Interviewer: The target is an XRE family transcriptional regulator from Alphaproteobacteria, possibly one domain of it; the family is known for binding DNA through a helix-turn-helix fold. Target sequence: MKLREQVGLNIRNLRNSRGLSQEQLALAADLDRSYISEIELAKNSASIDVLERIADALEVDPKELFNERG
The binder is a nanobody. Starting sequence: QVQLQESGGGLVQAGGSLRLSCAASRSVLSAIYENWYRQPPGMQRELVATIGRRGRTGYADSVKGRFTISRDRARNTVYLQMNSLKPEDTGVYYCNANYLDSSTDRWYDYWGQGTQVTVSS

Computed backbone of the complex, before any changes:
Amino acid sequence: MKLREQVGLNIRNLRNSRGLSQEQLALAADLDRSYISEIELAKNSASIDVLERIADALEVDPKELFNERG
Amino acid sequence: QVQLQESGGGLVQAGGSLRLSCAASRSVLSAIYENWYRQPPGMQRELVATIGRRGRTGYADSVKGRFTISRDRARNTVYLQMNSLKPEDTGVYYCNANYLDSSTDRWYDYWGQGTQVTVSS
């Protein structure tokens, strides 16, 4: 699995485990909902700064966004 | 179970202000985010403002700079201060909370019954 796909999957799984919609995560991270959707689907590559904002909104260490998932 | 009750809605002239309150029935629940949504007449409910348990806030572009979300944990109450109100802010405002119940490891999505805000020109 490519890194972009793994990051997208991790974000989606972490968001779902917290019961957050894409709109809620986007608003908390000060991003567009469509941009969150593109990142989760690996249609766009997020900068390190954007990933930090997403991790903060999910209340995880940014390294969690890169974890391998089964 | 958590019950949420909104108050503070009403009729206000454009340019005016209102403060909405959302009281929760329990003090012990940990919410990751507490939210305000609104439903304009004939439209879908939209997220307006959010506040995280660590204090992170977020706002819809249409309300940035005019609305402020805040929280009083001692009173189990979340507020939405709405300034410089416009007719397009008219709608039913709902509070909502995303709670993790540590005893079941399950997320619960709680909604209030709503409070009407009407902004006239």
How does it sit?

Designer: It lies across a mostly helical face of the target. In CDR1, Tyr33 packs on the target's Leu20, Ala28 and Ala57 and hydrogen-bonds to the backbone of Ala57, while Ile32 rests on Arg18 and Glu59. In CDR2, Arg53 and Arg54 form salt bridges with the target's Glu59, and Arg56 reaches the backbone of Ala28. In CDR3, Asn98 hydrogen-bonds to Gln24 and Trp107 packs on Ser17 and Arg18. Structures and outcomes alike are computed: a prediction model's view of the interface, not a laboratory assay, settles every verdict here.

Interviewer: What happens to affinity for the target when Arg54Lys and Arg56Pro are introduced together?

Designer: Arg54 pairs with the target's Glu59; Arg56 also packs on Ala28, Asp56 and Ala57. Predicted affinity falls, by a large margin, and the parent sequence stays. The model can't place this mutant reliably, so there are no new contacts to read. Proline can supply neither the charge nor the side-chain hydrogen bond of Arg56, which probably hurts, though Arg54Lys may share the blame.

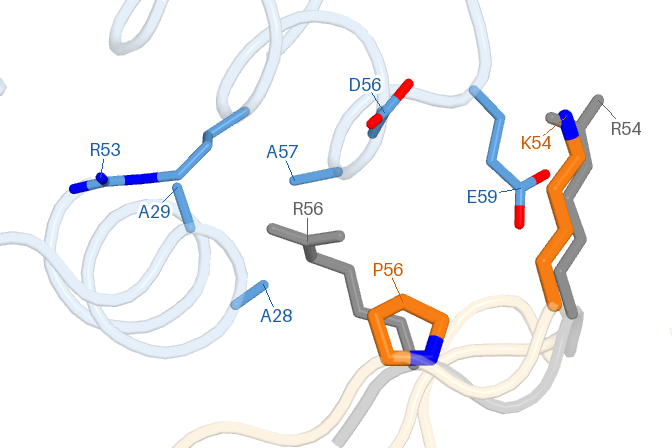
Arg56Pro and Arg54Lys near the target's Ala28, Ala29, Arg53, Asp56, Ala57 and Glu59, with the old side chains gray, the new ones orange and the target blue. These views use one predicted model apiece and draw its polar contacts as dashes; some don't hold up in repeat predictions, and the text doesn't count them.

Interviewer: Classify the Gly58Asn, Asn98Thr mutant: affinity-enhancing, affinity-reducing or neutral?

Designer: Gly58 only grazes the target's Leu27, while Asn98 hydrogen-bonds to Gln24. The prediction is affinity-reducing, strongly so, and neither edit is kept. No dependable pose emerges. Threonine has no amide to match the one on Gln24, a plausible cost, but the edit at 58 isn't separated from it.

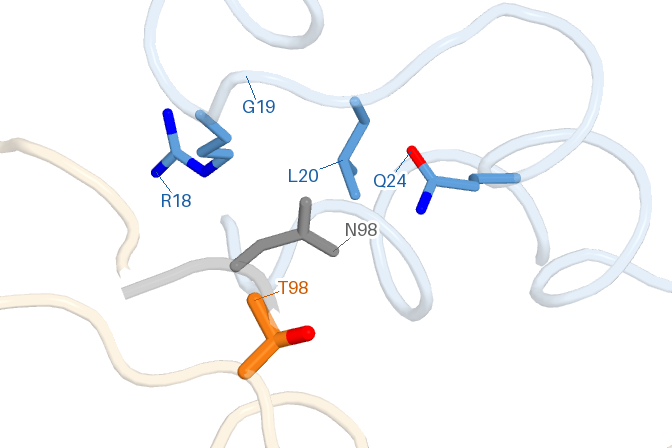
Asn98Thr beside the target's Arg18, Gly19, Leu20 and Gln24.

Interviewer: Characterise the effect of Tyr59Trp with Asn98Ser.

Designer: Tyr59 makes slight contact with the target's Leu27, and Asn98 is again the partner of Gln24. Unfavourable: binding is predicted to suffer, plainly, and the parent sequence is unchanged. The new contacts can't be trusted here either. Serine is shorter than asparagine and also lacks the amide, so a weakened link to Gln24 is a fair guess, with Tyr59Trp a possible contributor.

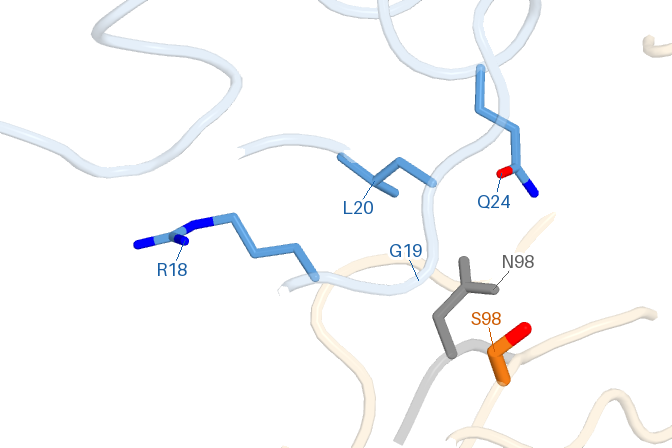
Asn98Ser beside the target's Arg18, Gly19, Leu20 and Gln24.

Interviewer: Tyr99Leu plus Asp105Gly, both in CDR3. Is the pair an upgrade?

Designer: Neither old residue holds a steady contact with the target. Yes, a predicted upgrade, and a large one; both edits carry forward. Leu99 and Gly105 don't touch the target steadily either. The one gain is Ile32 packing on the target's Leu20, which hardly explains so big a change.

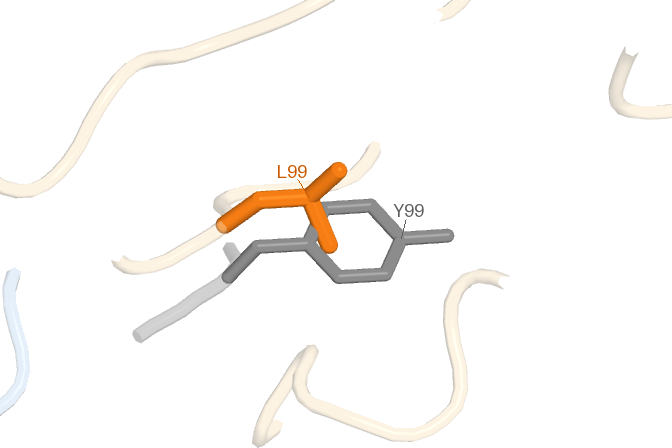
Tyr99Leu in CDR3, with no target residue close enough to be drawn.

Interviewer: What's the binding verdict on Val28Thr with Tyr33Met?

Designer: Val28 has no steady contact; Tyr33 packs on the target's Leu20 and Ala28 and bonds to the backbone of Ala57. Unfavorable: much weaker binding is predicted, and both edits are dropped. Met33 still packs on Leu20 and Ala28, and adds Gln24, but the bond to Ala57 is gone. Methionine is greasy enough for the packing yet has no hydroxyl, the likeliest loss. Contacts from Leu47, Arg56 and Trp107 thin out too.

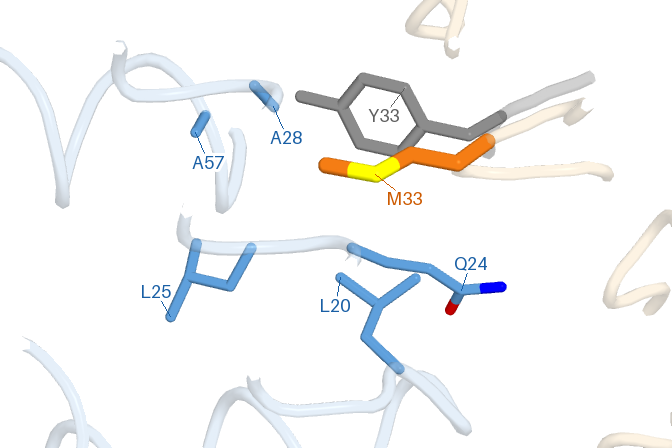
Tyr33Met among the target's Leu20, Gln24, Leu25, Ala28 and Ala57.

Interviewer: Rate Gly52Thr and Arg106Glu as a modification to the binder's binding.

Designer: Neither Gly52 nor Arg106 steadily touches the target. Harmful, most likely, and severely so in the prediction; the parent sequence stands. The pose is too uncertain to show what either new residue does. Arg106Glu reverses a charge, which may matter, but the contacts can't confirm it or clear Gly52Thr.

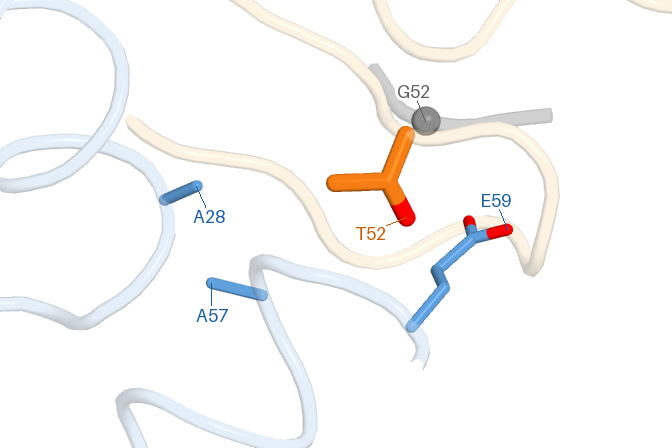
Gly52Thr near the target's Ala28, Ala57 and Glu59.

Interviewer: Four edits together: Gly52Thr, Leu100Ser, Trp107Gly and Asp109Glu. What happens to affinity?

Designer: Trp107 packs on the target's Ser17, Arg18 and Gly19 and bonds to the backbone of Ser17; the other three lack steady contacts. Predicted affinity rises, plainly, and all four edits join the parent sequence. Thr52 now hydrogen-bonds to Glu59, Ser100 to the backbone of Ser17, and Glu109 to Gln24, while Gly107 only skims the surface. Arg54 swaps its salt bridge with Glu59 for a backbone hydrogen bond. New polar contacts may outweigh the lost tryptophan packing, but no single edit can claim the gain.

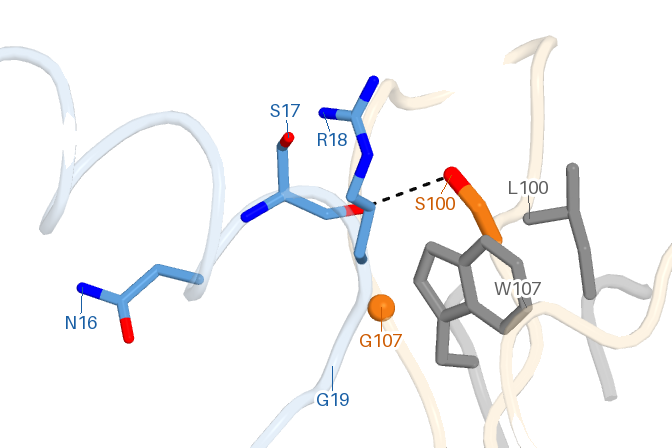
Trp107Gly and Leu100Ser near the target's Asn16, Ser17, Arg18 and Gly19.

Interviewer: Classify Tyr33Asp, Asn96Gly, Leu99Val and Tyr108Arg as enhancing, reducing or neutral.

Designer: Tyr33 now also packs on the target's Gln24, and Asn96 hydrogen-bonds to that same residue. Leu99 and Tyr108 just brush Arg18 and Gly19. Affinity-reducing, by a large predicted margin; nothing is kept. Asp33 retains only Leu20, and Gly96 has no steady contact, while positions 99 and 108 touch what they did before. A small, charged aspartate suits the greasy Leu20 and Ala28 poorly, and glycine has no side chain to bond with Gln24.

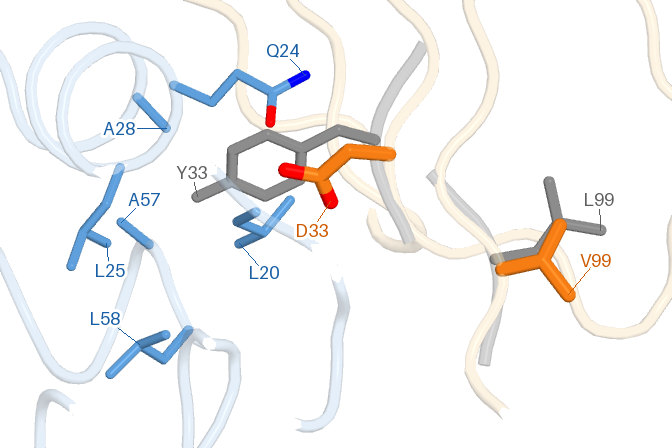
Tyr33Asp and Leu99Val near the target's Leu20, Gln24, Leu25, Ala28, Ala57 and Leu58.

Interviewer: Characterise the effect of Arg56Pro with Ser100Ala.

Designer: Arg56 bonds to the backbone of the target's Ala28, packs on Asp56 and Ala57, and now has a salt bridge with Asp56. Ser100 bonds to the backbone of Ser17. Unfavourable: binding is predicted to suffer badly, so the parent sequence remains. No clear pose survives. Both replacements remove side-chain hydrogen bonding, and proline removes a positive charge facing an acid, so either could contribute.

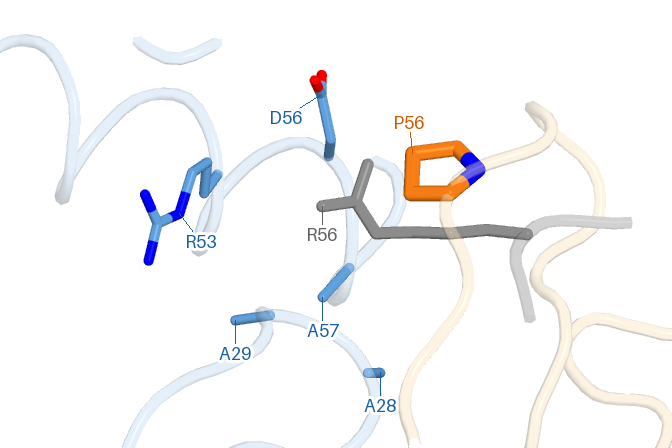
Arg56Pro near the target's Ala28, Ala29, Arg53, Asp56 and Ala57.

Interviewer: Is Asn35Asp with Ser100Asn an upgrade?

Designer: Asn35 packs on the target's Gln24, and Ser100 holds the backbone of Ser17. No, a steep predicted downgrade, and both edits are discarded. Asp35 does hydrogen-bond to Gln24, and Arg54 gains a salt bridge with Asp56, yet Asn100 merely grazes Ser17 and Arg18, and Thr52 loses Glu59. The bulkier asparagine may fit less well at 100, though the added charge at 35 could equally be at fault.

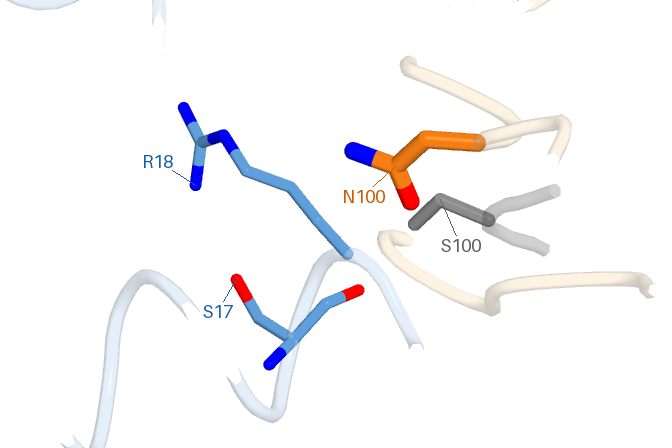
Ser100Asn beside the target's Ser17 and Arg18.

Interviewer: What's the verdict on Tyr59Phe, Asn96Leu, Gly107Ser and Glu109Asp?

Designer: Asn96 and Glu109 both hydrogen-bond to the target's Gln24; Tyr59 and Gly107 make only light contact. Unfavorable: far weaker binding is predicted, and the parent sequence is untouched. The interface can't be modelled with confidence. Leucine can't replace asparagine's hydrogen bond, and aspartate is shorter than glutamate, so Gln24 probably loses partners. The four edits can't be told apart.

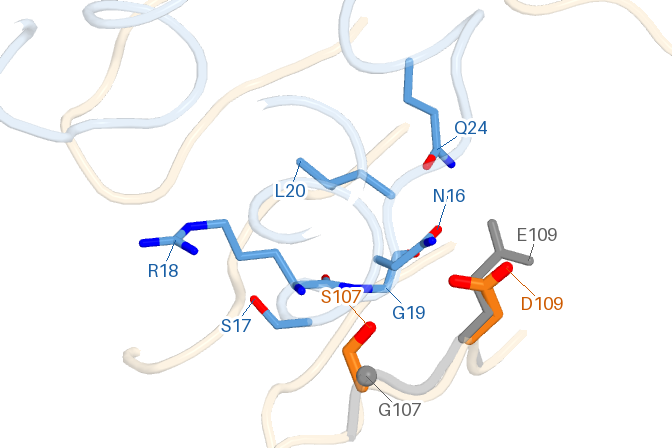
Gly107Ser and Glu109Asp, laid onto the earlier design's pose, near the target's Asn16, Ser17, Arg18, Gly19, Leu20 and Gln24.

Interviewer: Rate Tyr33Arg and Ser100Leu as a modification.

Designer: Tyr33 packs on the target's Leu20, Gln24 and Ala28 and bonds to Ala57's backbone; Ser100 bonds to Ser17's. Harmful, most likely, with a large predicted loss, and neither edit is retained. The mutant has no trustworthy pose. Arginine brings a charge to a largely nonpolar patch, and leucine can't hydrogen-bond through its side chain; both are plausible costs.

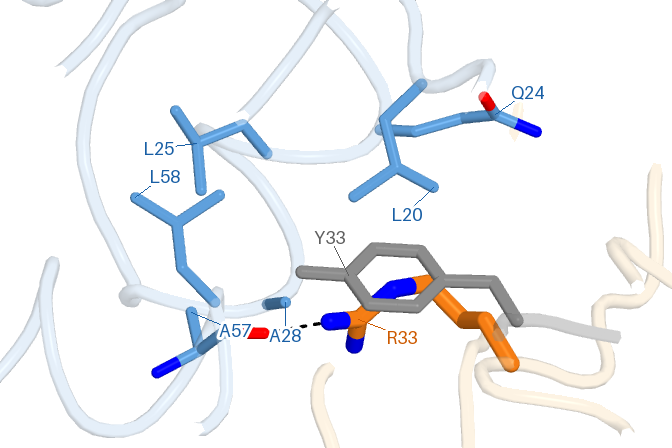
Tyr33Arg among the target's Leu20, Gln24, Leu25, Ala28, Ala57 and Leu58.

Interviewer: What happens to affinity with Tyr33Met and Gly107Tyr?

Designer: Tyr33 has the contacts just described, and Gly107 lightly touches the target from Asn16 to Gly19. Predicted affinity falls, clearly though not drastically, and the parent sequence holds. Met33 keeps Leu20 and Gln24 but loses Ala28 and the bond to Ala57. Tyr107 packs on Arg18, while Asn98 loses Gln24 and Thr52 loses Glu59. Methionine's missing hydroxyl is again a likely factor, and the bulk at 107 may be another.

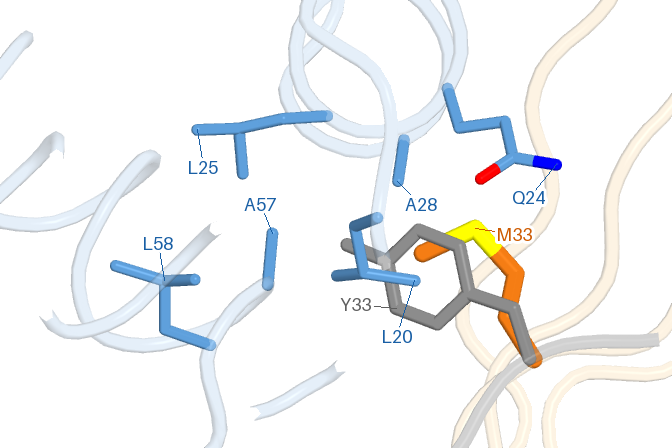
Tyr33Met among the target's Leu20, Gln24, Leu25, Ala28, Ala57 and Leu58.

Interviewer: Classify Ala31Ile with Ile32Val, two neighbors in CDR1.

Designer: Ala31 has no steady contact; Ile32 packs on the target's Arg18 and Leu20. Affinity-enhancing, by a plain predicted margin, so both edits enter the parent sequence. Yet Ile31 still doesn't touch the target, Val32 keeps only Arg18, and Ser100 loses its bond to Ser17. The contacts don't account for the gain.

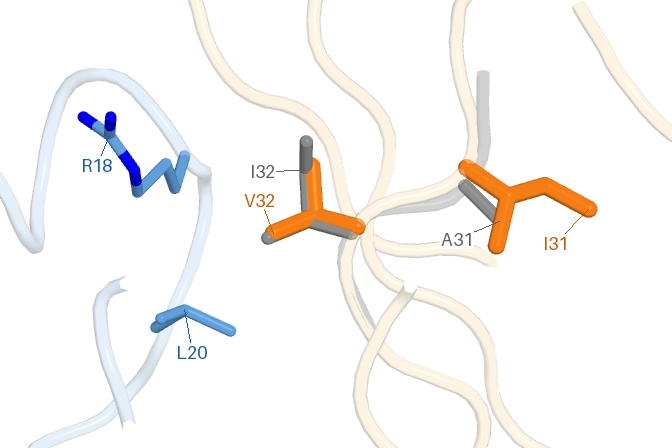
Ile32Val and Ala31Ile near the target's Arg18 and Leu20.

Interviewer: Characterise the effect of Thr52Gly and Gly107Trp.

Designer: Thr52 hydrogen-bonds to the target's Glu59, and Gly107 pairs backbone to backbone with Ser17. Unfavourable: a severe loss of binding is predicted, and both edits are rejected. Trp107 packs on Arg18, Leu20, Leu58 and Glu59, but the whole pose shifts, Gly52 touches nothing steadily, and Tyr33 and Asn35 leave Gln24. The large tryptophan probably displaces contacts that the compact glycine allows.

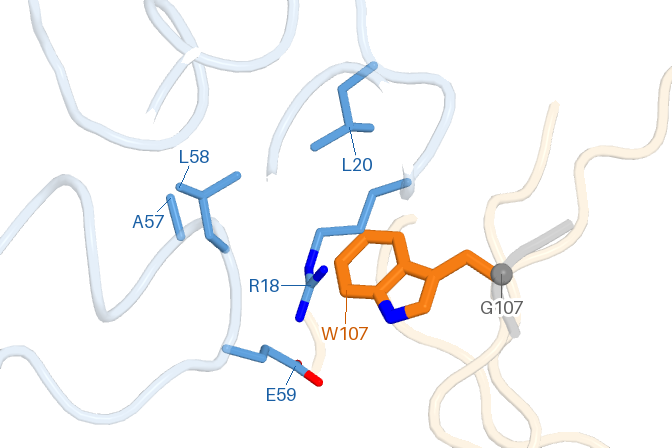
Gly107Trp near the target's Arg18, Leu20, Ala57, Leu58 and Glu59, with the old binder laid onto the new pose.

Interviewer: Is Thr52Tyr with Arg106Tyr an upgrade?

Designer: Thr52 is bonded to the target's Glu59, and Arg106 just brushes Ser17. No, a predicted downgrade, and a large one; the parent sequence stays. The model offers no firm pose. Tyrosine is much bulkier than threonine, so crowding at 52 is possible, but the loss of charge at 106 can't be excluded.

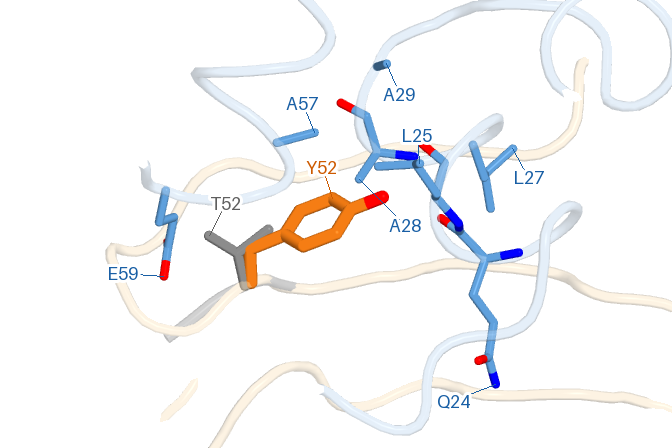
Thr52Tyr, laid onto the earlier design's pose, near the target's Gln24, Leu25, Leu27, Ala28, Ala29, Ala57 and Glu59.

Interviewer: What's the binding verdict on Thr50Phe with Arg53Lys?

Designer: Thr50 packs on the target's Leu27 and Ala28, and Arg53 has a salt bridge with Glu59. Unfavorable: much weaker binding is predicted, and neither edit is adopted. Phe50 packs on the same two residues, but Lys53 barely meets Glu59, and Tyr33 and Asn35 lose Gln24. Ser100 regains its bond to Ser17 without rescuing the mutant. Phenylalanine's size may disturb the neighbors, and the lost salt bridge may add to the damage.

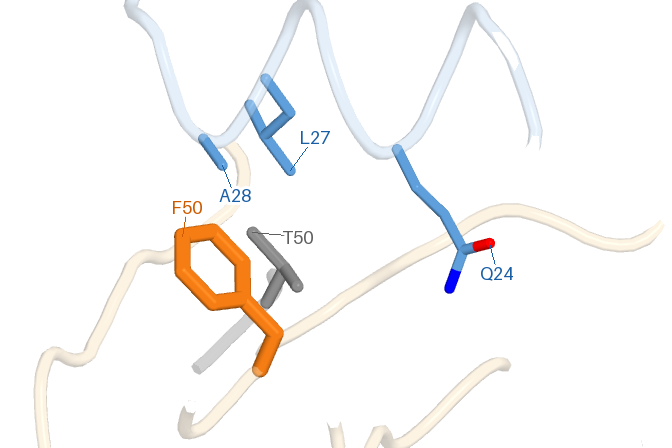
Thr50Phe beside the target's Gln24, Leu27 and Ala28.

Interviewer: Rate Arg56Val and Tyr108Thr as a modification.

Designer: Arg56 bonds to Ala28's backbone, packs on Asp56 and Ala57, and pairs with Asp56; Tyr108 only skims the target's Gly19. Harmful, most likely, by a plain predicted margin, and the parent sequence is kept. Val56 scarcely meets Ala28, Thr108 touches Gly19 as lightly as before, and Arg53 loses its salt bridge with Glu59. Valine has no charge to offer Asp56, the likeliest reason.

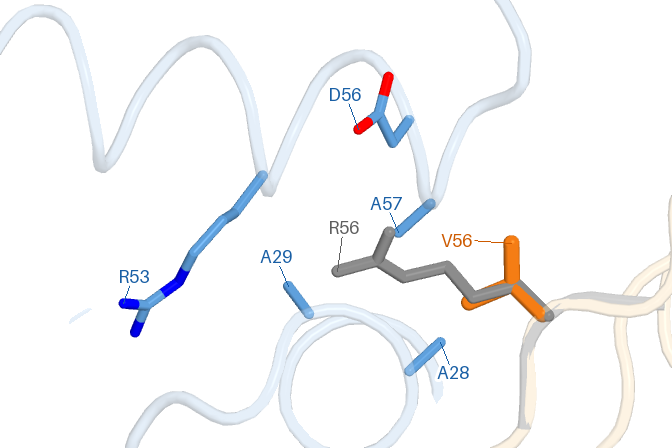
Arg56Val near the target's Ala28, Ala29, Arg53, Asp56 and Ala57.

Interviewer: Which design stands as the overall best?

Designer: The parent sequence after Ala31Ile and Ile32Val, which also carries Gly52Thr, Tyr99Leu, Leu100Ser, Asp105Gly, Trp107Gly and Asp109Glu. It is predicted to be far better than the start. Final sequence: QVQLQESGGGLVQAGGSLRLSCAASRSVLSIVYENWYRQPPGMQRELVATITRRGRTGYADSVKGRFTISRDRARNTVYLQMNSLKPEDTGVYYCNANLSDSSTGRGYEYWGQGTQVTVSS

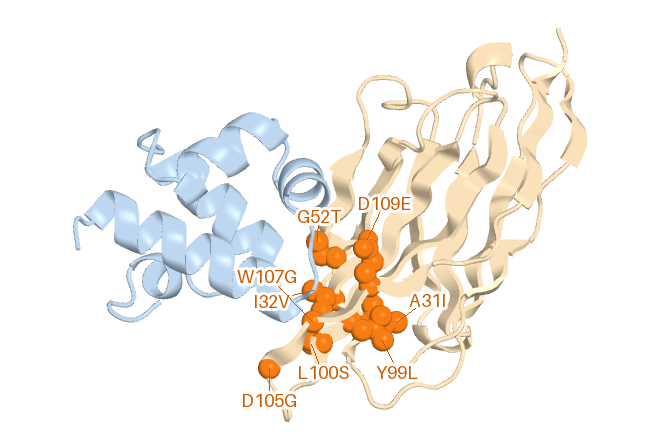
The whole final complex, with the target pale blue, the binder pale orange and the side chains that differ from the start shown as orange spheres.

Interviewer: So what does this target want from a binder?

Designer: The predictions favor tyrosine at 33, aromatic for packing near Leu20 and Ala28 and able to hydrogen-bond to Ala57; methionine, aspartate and arginine all fare worse there, always alongside other edits. They favor arginine at 56, facing Asp56 and Ala28, over proline or valine. Arginines at 53 and 54 suit acidic Glu59, though their lysine swaps were never tested alone. Asparagines at 96 and 98 and glutamate at 109 suit polar Gln24, so small or greasy replacements look risky. At 52, threonine appears in a winning combination, while a return to glycine or a change to tyrosine appears in losing ones. At 107, glycine seems best in the improved design: serine, tyrosine and tryptophan all come with losses. Serine at 100 is less clear, since its bond to Ser17 vanishes in the best design, yet alanine, asparagine and leucine all sit in losing mutants. The gains involving 31, 32, 99 and 105 are worth keeping, but the contacts don't explain them. Above all, avoid putting bulk at 107 or giving up the charge at 56.